# Substitutions in a minibinder against a RelE/ParE family toxin

The target is a bacterial RelE/ParE family toxin from a type II toxin-antitoxin system.

Target sequence: MSGEAWSRAKPVEEWIATLDPPARADVLNLIDLLEEHGTTLREPFAKHVEDGVWELRARGPDGIYRVLYFHWFGHTFGLLHGFTKKTQKTPRAEIDTAQRRRAVWLARPGSTR

Starting binder: SEAALAREAERELSRIRDKYAGRDDARGLSRDLYRALERFARRAPPGSDFHMALQFFANATREIGPRDRERLMRLLRIAVSVARGYA

Computed backbone of the complex, before any changes:
Amino acid sequence: MSGEAWSRAKPVEEWIATLDPPARADVLNLIDLLEEHGTTLREPFAKHVEDGVWELRARGPDGIYRVLYFHWFGHTFGLLHGFTKKTQKTPRAEIDTAQRRRAVWLARPGSTR
Amino acid sequence: SEAALAREAERELSRIRDKYAGRDDARGLSRDLYRALERFARRAPPGSDFHMALQFFANATREIGPRDRERLMRLLRIAVSVARGYA
């Protein structure tokens, strides 16, 4: 993921930093997978959630992790919101947070969307 | 069980990773990795997330082919991590 994309993904970067090393590795591995495969990444690793927001689905021995993201432009994606999943369904609050962050992301100068 | 199968898969994939560590043999790596992933995919419960994950890695291995050792090793490292998550 590009340096500019990472600079806009501060909330996700900070969330990843709170994870134990094994969980952090699991999440980073899935981000690498997304970077390699882009829009072709699908279940069980990626799933469309709502209005262009997608869910990256990482799983480790100690928990289930989700990163909400969107396809920004070209082969670049925007990481919006990370959370540890406690239930089978993604809570509305997490989706709402991602949508708000997407709107802010796209409103920044230099965005193509 | 899925957990037992996943532990077995993690061990075998790790063994393949170790076998090809430091070895410039993309053809052998591609062959061994694909065979293992297909074998475990056949044993995973149909329609399970683990089955779909194994199929994804098998397909990706075939698409990369026998020429890009670095990409194959990167995929294998991720596959080991994923299998561990189902163990």

All structures and binding outcomes here are computed predictions, not measurements.

## Helices 3 and 4 across target Phe45 and His37

Mutant 1 changes the binder's alanine 53 to glutamate, arginine 74 to glutamate and valine 82 to proline. It is expected to be a far weaker binder than the start, and has no reliable placement on the target. Ala53 and Val82 originally rest on target Phe45, while Arg74 pairs with target Glu36. A charge beside the aromatic ring, repulsion between acids and a proline in helix 4 could each contribute. The start remains the current lead.

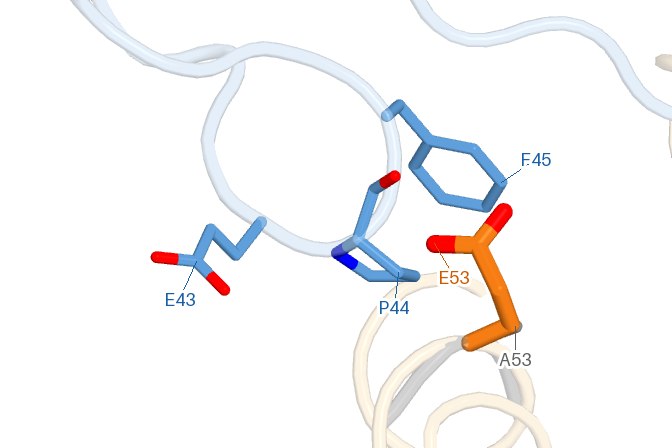
Alanine 53 to glutamate, overlaid on the earlier pose, with the old side chain gray, the new one orange and target Glu43, Pro44 and Phe45 blue. These views use one predicted model apiece and draw its polar contacts as dashes; some don't hold up in repeat predictions, and the text doesn't count them.

Mutant 2, alanine 9 to valine with alanine 60 to valine, is expected to enhance affinity. Position 9, in helix 1, has no lasting target contact either way. In helix 3, Ala60 only grazes target His37, whereas Val60 packs against it. The added nonpolar surface may explain the gain, which comes despite Arg74 losing its salt bridge to target Glu36, but neither valine is tested alone. This mutant becomes the current lead.

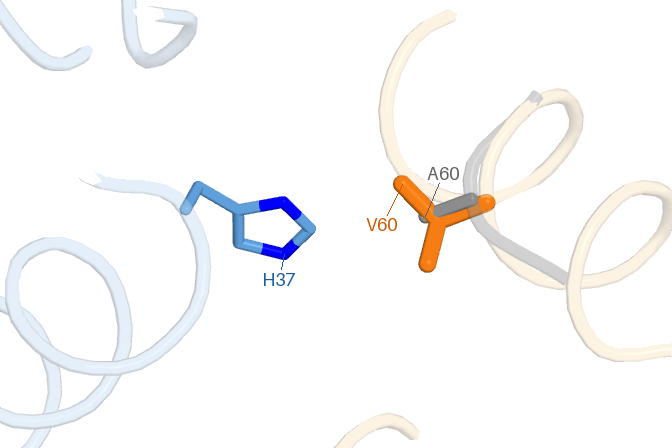
Alanine 60 to valine, beside target His37.

Mutant 3 takes phenylalanine 56 to valine and arginine 71 to phenylalanine, and is far less likely to bind, by the model. In the current lead, Phe56 lies against target Leu33, His37, Leu41 and Phe45, and Arg71 pairs with target Glu36. Valine is probably too short to span that largely nonpolar patch, and phenylalanine cannot form the salt bridge. No dependable pose emerges.

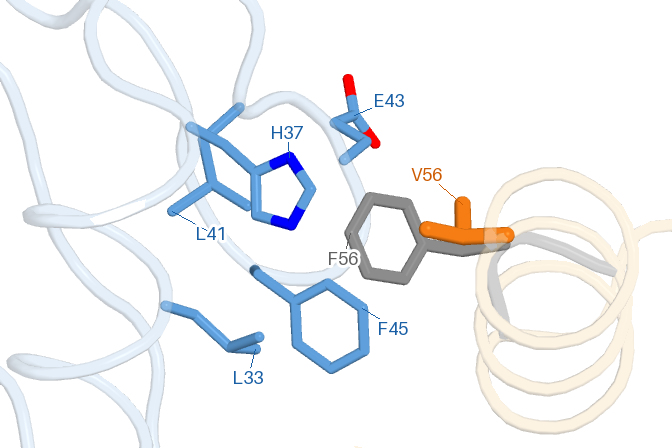
Phenylalanine 56 to valine, overlaid on the earlier pose near target Leu33, His37, Leu41 and Phe45.

In mutant 4, methionine 52 to isoleucine, isoleucine 78 to tyrosine and glycine 85 to valine are together predicted to be very harmful. Ile52 still touches target Pro44. Tyr78 reaches beyond target Asn29 and Leu33 to Asp26, Leu30 and Phe45, while Val85 leans on target Arg59 without glycine's backbone hydrogen bond. The binder shifts, perhaps to accommodate the bulk. Its Arg74 gains bonds to target Asn29 and Asp32, but its Asp49, Arg77 and Ser81 lose theirs to target Arg57, Asp32 and Asn29, respectively. Wider contact at one position need not mean a better fit.

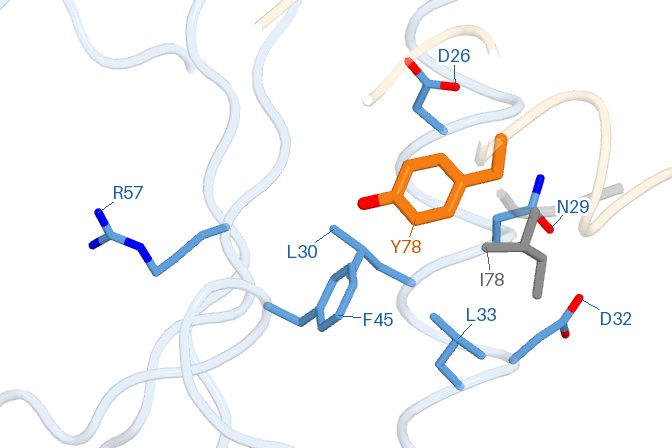
Isoleucine 78 to tyrosine, among target Asp26, Asn29, Leu30, Leu33 and Phe45.

## The target loop around Arg42 and the binder's framework

Mutant 5 combines aspartate 49 to glutamate, methionine 52 to glutamine and asparagine 59 to aspartate, and is expected to be a stronger binder. Glu49 keeps the contact with target Pro44 and the salt bridge to target Arg57. Gln52 touches target Glu43 as well as Pro44, and Asp59 pairs with target Arg42, where asparagine had no stable partner. Nearby, Phe56 trades target Leu33 for Arg42, Ala53 gains target Pro44, and Arg77 loses its bridge to target Asp32. A better polar match to this charged loop is plausible, though the credit cannot be divided. All three substitutions join the current lead.

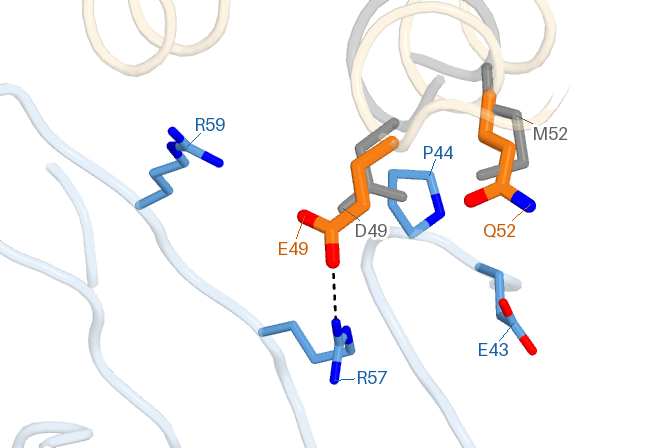
Aspartate 49 to glutamate and methionine 52 to glutamine, with target Glu43, Pro44, Arg57 and Arg59.

Phenylalanine 56 to histidine, arginine 74 to glutamine and arginine 84 to lysine make mutant 6, and are expected to reduce affinity sharply. Its placement is uncertain. Histidine is smaller and more polar than the ring it replaces, and glutamine would remove the salt bridge to target Glu36 that Arg74 has regained in the current lead. Arg84 only brushes target Pro61, so it seems a less likely cause.

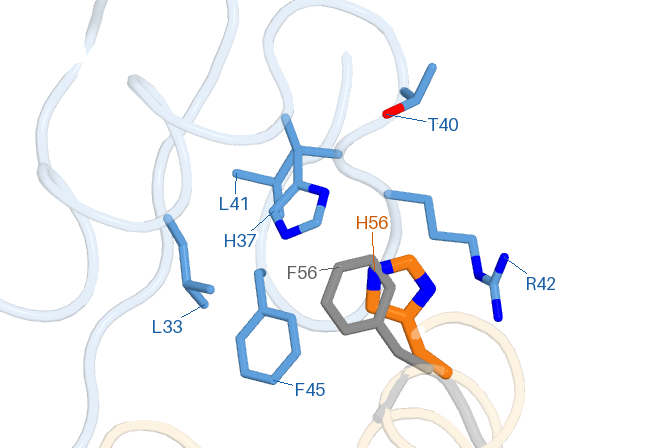
Phenylalanine 56 to histidine, overlaid on the earlier pose near target His37, Leu41, Arg42 and Phe45.

Mutant 7 changes phenylalanine 50 to leucine, proline 66 to glycine and leucine 75 to alanine, a set predicted to be helpful. These positions, in helix 3, a loop and helix 4, make no persistent target contact before or after. The binder's Phe57 does gain packing against target Leu33. The helices may settle differently, but the contacts do not establish a cause. The current lead takes on all three substitutions.

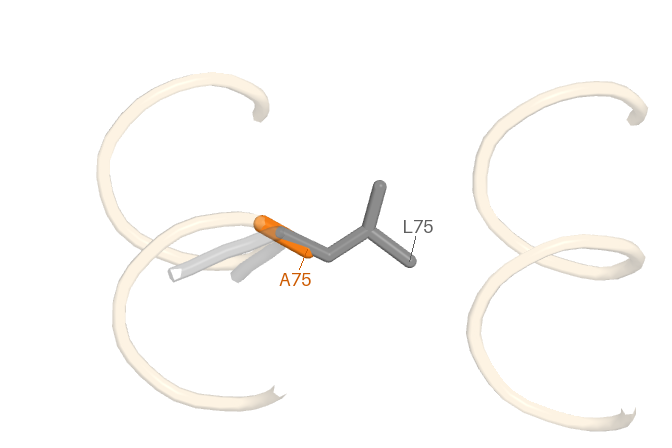
Leucine 75 to alanine, with no target residue near enough to draw.

## The middle of helix 3 and target Leu33 to Phe45

With alanine 53 to asparagine, phenylalanine 56 to tyrosine and arginine 74 to glycine, mutant 8 is expected to be a much weaker binder. The model cannot place it with confidence. Asparagine may crowd target Pro44 and Phe45, where alanine fits, and tyrosine brings a hydroxyl to a mostly nonpolar patch. Glycine gives up the bridge to target Glu36 and may loosen helix 4.

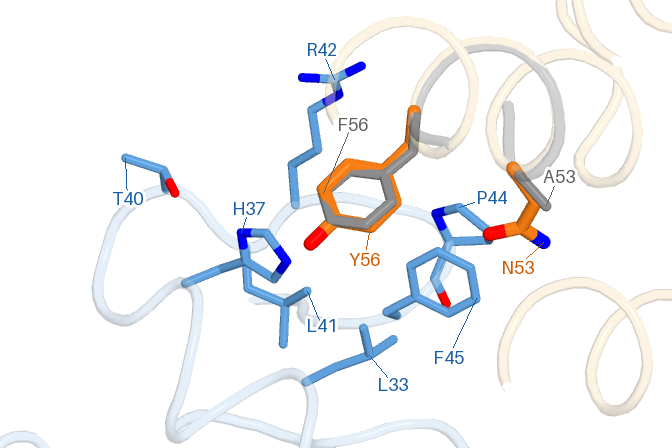
Phenylalanine 56 to tyrosine and alanine 53 to asparagine, overlaid on the earlier pose near target His37, Leu41, Pro44 and Phe45.

Mutant 9 pairs phenylalanine 56 to aspartate with isoleucine 78 to phenylalanine. A large drop in affinity is expected, and no trustworthy pose results. Burying a carboxylate beside target Leu41 and Phe45 is probably costly, and a ring at 78 may be too bulky against target Asn29 and Leu33, as suspected in mutant 4.

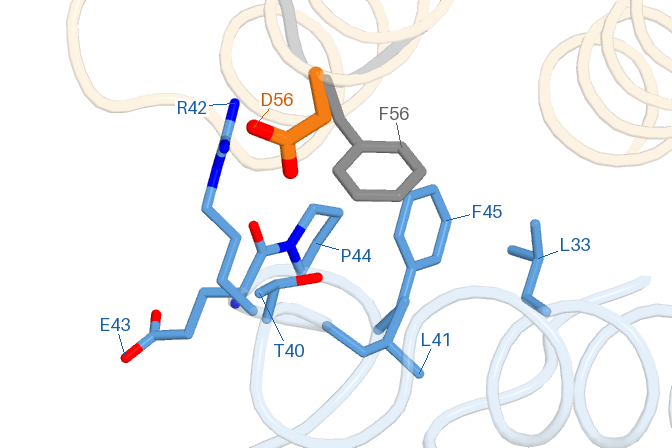
Phenylalanine 56 to aspartate, overlaid on the earlier pose near target Leu41, Arg42 and Phe45.

Mutant 10 carries glutamate 49 to aspartate, glutamine 55 to asparagine and valine 60 to phenylalanine, and is less likely to bind, by the model. In the current lead, Glu49 now bridges to target Arg57 and Arg59; the shorter aspartate reaches only Arg57. Position 55 skims target Arg42 either way, and Phe60 adds target Glu36 to the His37 contact. The lost salt bridge is a reasonable explanation, although the larger ring may also fit poorly.

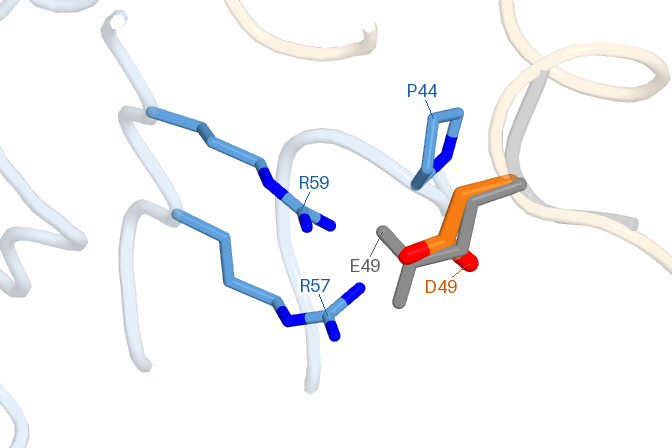
Glutamate 49 to aspartate, with target Pro44, Arg57 and Arg59.

In mutant 11, phenylalanine 56 to tyrosine and phenylalanine 57 to tyrosine are predicted to be very harmful, leaving the pose in doubt. The current lead's Phe57 sits against target Leu33 and Phe45, next to its Phe56. Since the only additions are hydroxyl groups, at least one of these sites appears to lack the room or the hydrogen-bond partner for one.

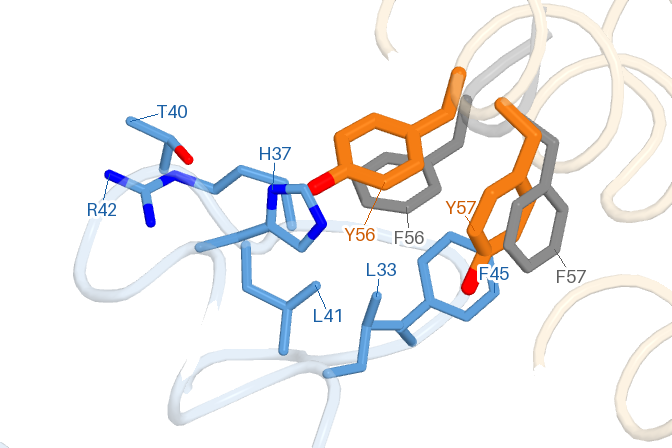
Phenylalanines 56 and 57 to tyrosine, with target Leu33, His37, Leu41 and Phe45.

Mutant 12 has glutamate 49 to aspartate, phenylalanine 56 to leucine and arginine 71 to lysine. It is expected to bind far more weakly, with no settled placement. Each substitution preserves charge or nonpolar character, so shape and reach seem to matter. Leucine lacks the flat ring, aspartate is shorter, and lysine offers target Glu36 a different bonding geometry.

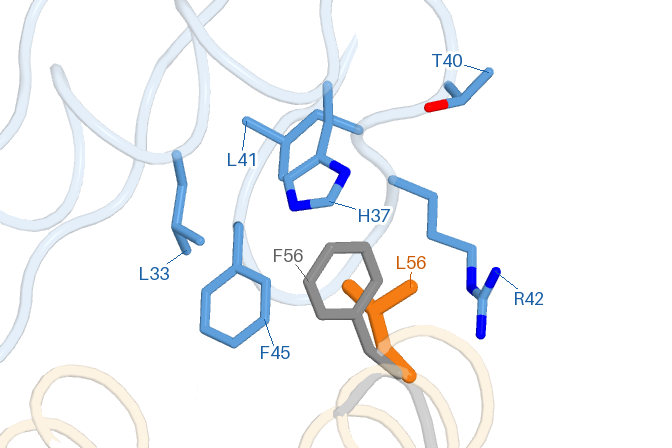
Phenylalanine 56 to leucine, overlaid on the earlier pose near target His37, Leu41, Arg42 and Phe45.

Glutamate 49 to serine, phenylalanine 56 to glutamine and arginine 74 to tyrosine, in mutant 13, are expected to reduce affinity greatly. No convincing complex is predicted. The likely costs are a polar amide on the nonpolar patch and the removal of charges that pair with target Arg57, Arg59 and Glu36.

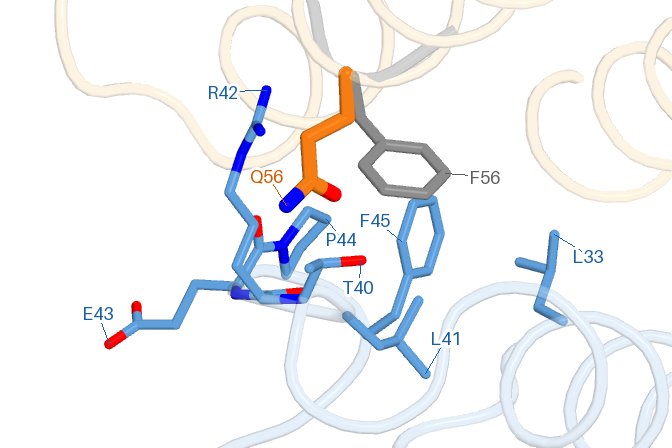
Phenylalanine 56 to glutamine, overlaid on the earlier pose near target Leu41, Arg42 and Phe45.

## The target's arginine strand and the face of helix 4

Mutant 14 changes glutamate 49 to phenylalanine and glutamine 52 to glutamate. The model finds it much less likely to bind. Phe49 packs against target Pro44, Phe45 and Arg59, but the salt bridges to target Arg57 and Arg59 are gone. Glu52 keeps target Pro44 and loses Glu43, possibly through repulsion. Ala53 and Arg84 also slip off target Pro44 and Pro61, respectively. The new packing apparently cannot make up for the poorer charge match.

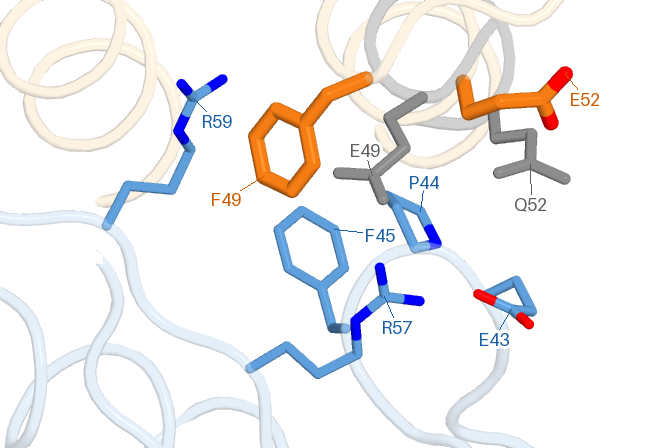
Glutamate 49 to phenylalanine and glutamine 52 to glutamate, with target Glu43, Pro44, Phe45, Arg57 and Arg59.

For mutant 15, alanine 53 to asparagine, valine 82 to tyrosine and arginine 84 to histidine are predicted to be severely harmful. The binder has no well-defined position. Ala53 and Val82 both meet target Phe45 with compact side chains, so enlarging them probably crowds that ring. Histidine may also disturb the contact Arg84 makes with target Pro61.

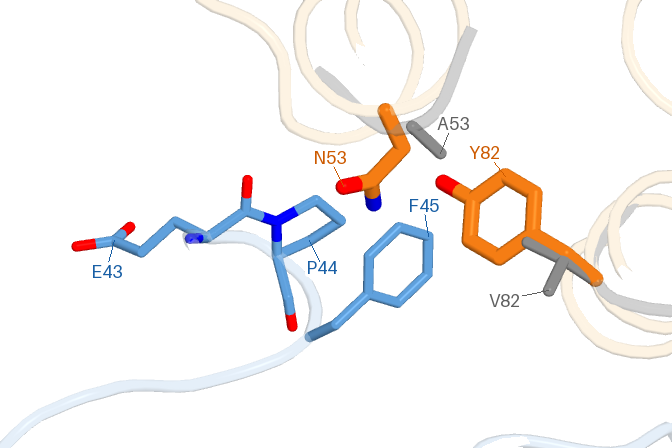
Alanine 53 to asparagine and valine 82 to tyrosine, overlaid on the earlier pose near target Glu43, Pro44 and Phe45.

Mutant 16, arginine 71 to glutamine with isoleucine 78 to proline, is expected to be a far weaker binder. Gln71 loses the bridge to target Glu36 and finds no steady replacement. Pro78 retains target Leu33 but not Asn29, and Arg84 leaves target Pro61. Proline lacks the backbone hydrogen that a helix uses for bonding, so distortion of helix 4 may compound the lost charge.

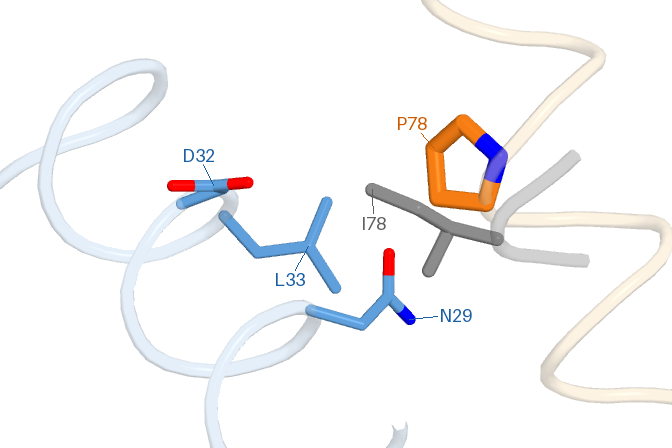
Isoleucine 78 to proline, with target Asn29, Asp32 and Leu33.

## Helix 3 around Asp59

Mutant 17 takes phenylalanine 57 to proline and aspartate 59 to glutamate, and its predicted affinity falls steeply. No reliable pose is found. Proline removes the ring that covers target Leu33 and Phe45 and may kink helix 3. Glutamate keeps the charge facing target Arg42, so it looks the milder change, though it is not tested alone.

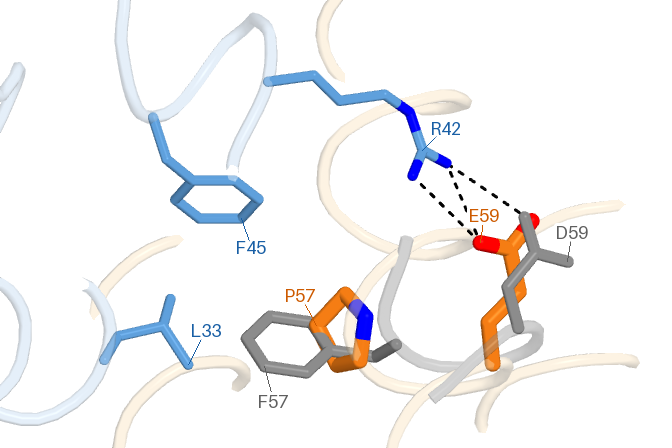
Phenylalanine 57 to proline and aspartate 59 to glutamate, with target Leu33, Arg42 and Phe45.

Phenylalanine 56 to serine, aspartate 59 to leucine and valine 60 to methionine leave mutant 18 far less likely to bind, by the model. Its placement is unresolved. Serine probably leaves the ring's space unfilled, leucine cannot form a salt bridge with target Arg42, and methionine puts a longer, more flexible chain beside target His37.

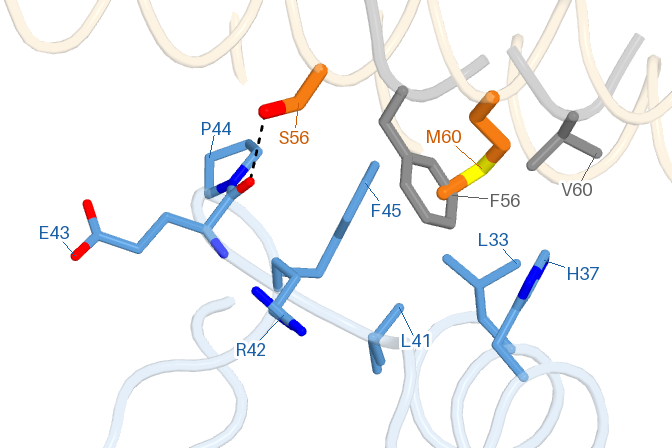
Phenylalanine 56 to serine and valine 60 to methionine, overlaid on the earlier pose near target His37, Leu41, Arg42 and Phe45.

Mutant 19 combines alanine 53 to asparagine, phenylalanine 56 to valine and aspartate 59 to glutamate. Together they are expected to reduce affinity markedly, again without a dependable pose. Crowding at target Pro44 and Phe45, along with reduced coverage of target His37 and Leu41, could account for this. The current lead is unchanged.

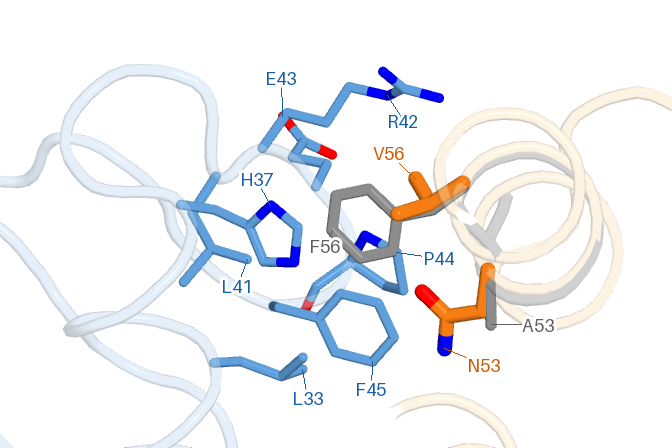
Phenylalanine 56 to valine and alanine 53 to asparagine, overlaid on the earlier pose near target His37, Leu41, Pro44 and Phe45.

## The whole interface

The best design is mutant 7, which carries Val9, Glu49, Leu50, Gln52, Asp59, Val60, Gly66 and Ala75. Its interface is confidently modelled, and it is expected to be a far stronger binder than the start.

Final binder: SEAALAREVERELSRIRDKYAGRDDARGLSRDLYRALERFARRAPPGSELHQALQFFADVTREIGGRDRERLMRALRIAVSVARGYA

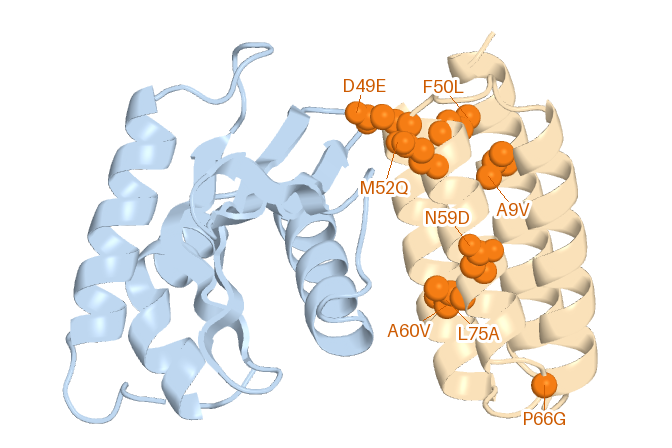
The final complex, with the target pale blue, the binder pale orange and side chains that differ from the start as orange spheres.

The predictions favor a closely fitted nonpolar center. The binder's Phe56 and Phe57 together cover target Leu33, His37, Leu41 and Phe45, surrounded by the binder's aliphatic Ala53, Val60, Ile78 and Val82. Every mutant that replaces Phe56 is predicted to bind far more weakly, although each carries other substitutions too.

Around that center, they favor complementary charges with enough reach: Glu49 for target Arg57 and Arg59, Asp59 for target Arg42, and Arg71 and Arg74 for target Glu36. Neutral Gln52 sits beside target Glu43. Along helix 4, Arg77 and Ser81 hydrogen-bond to target Asn29, Ser81 also to target Asp26, and the Gly85 backbone to target Arg59. Arg84 and Tyr86 rest on target Pro61 and Arg59, respectively.

The predictions disfavor combinations that put smaller or more polar residues in place of the central rings, add bulk at binder positions 53, 78, 82 or 85, strip away the flanking charges, or introduce proline into either contacting helix.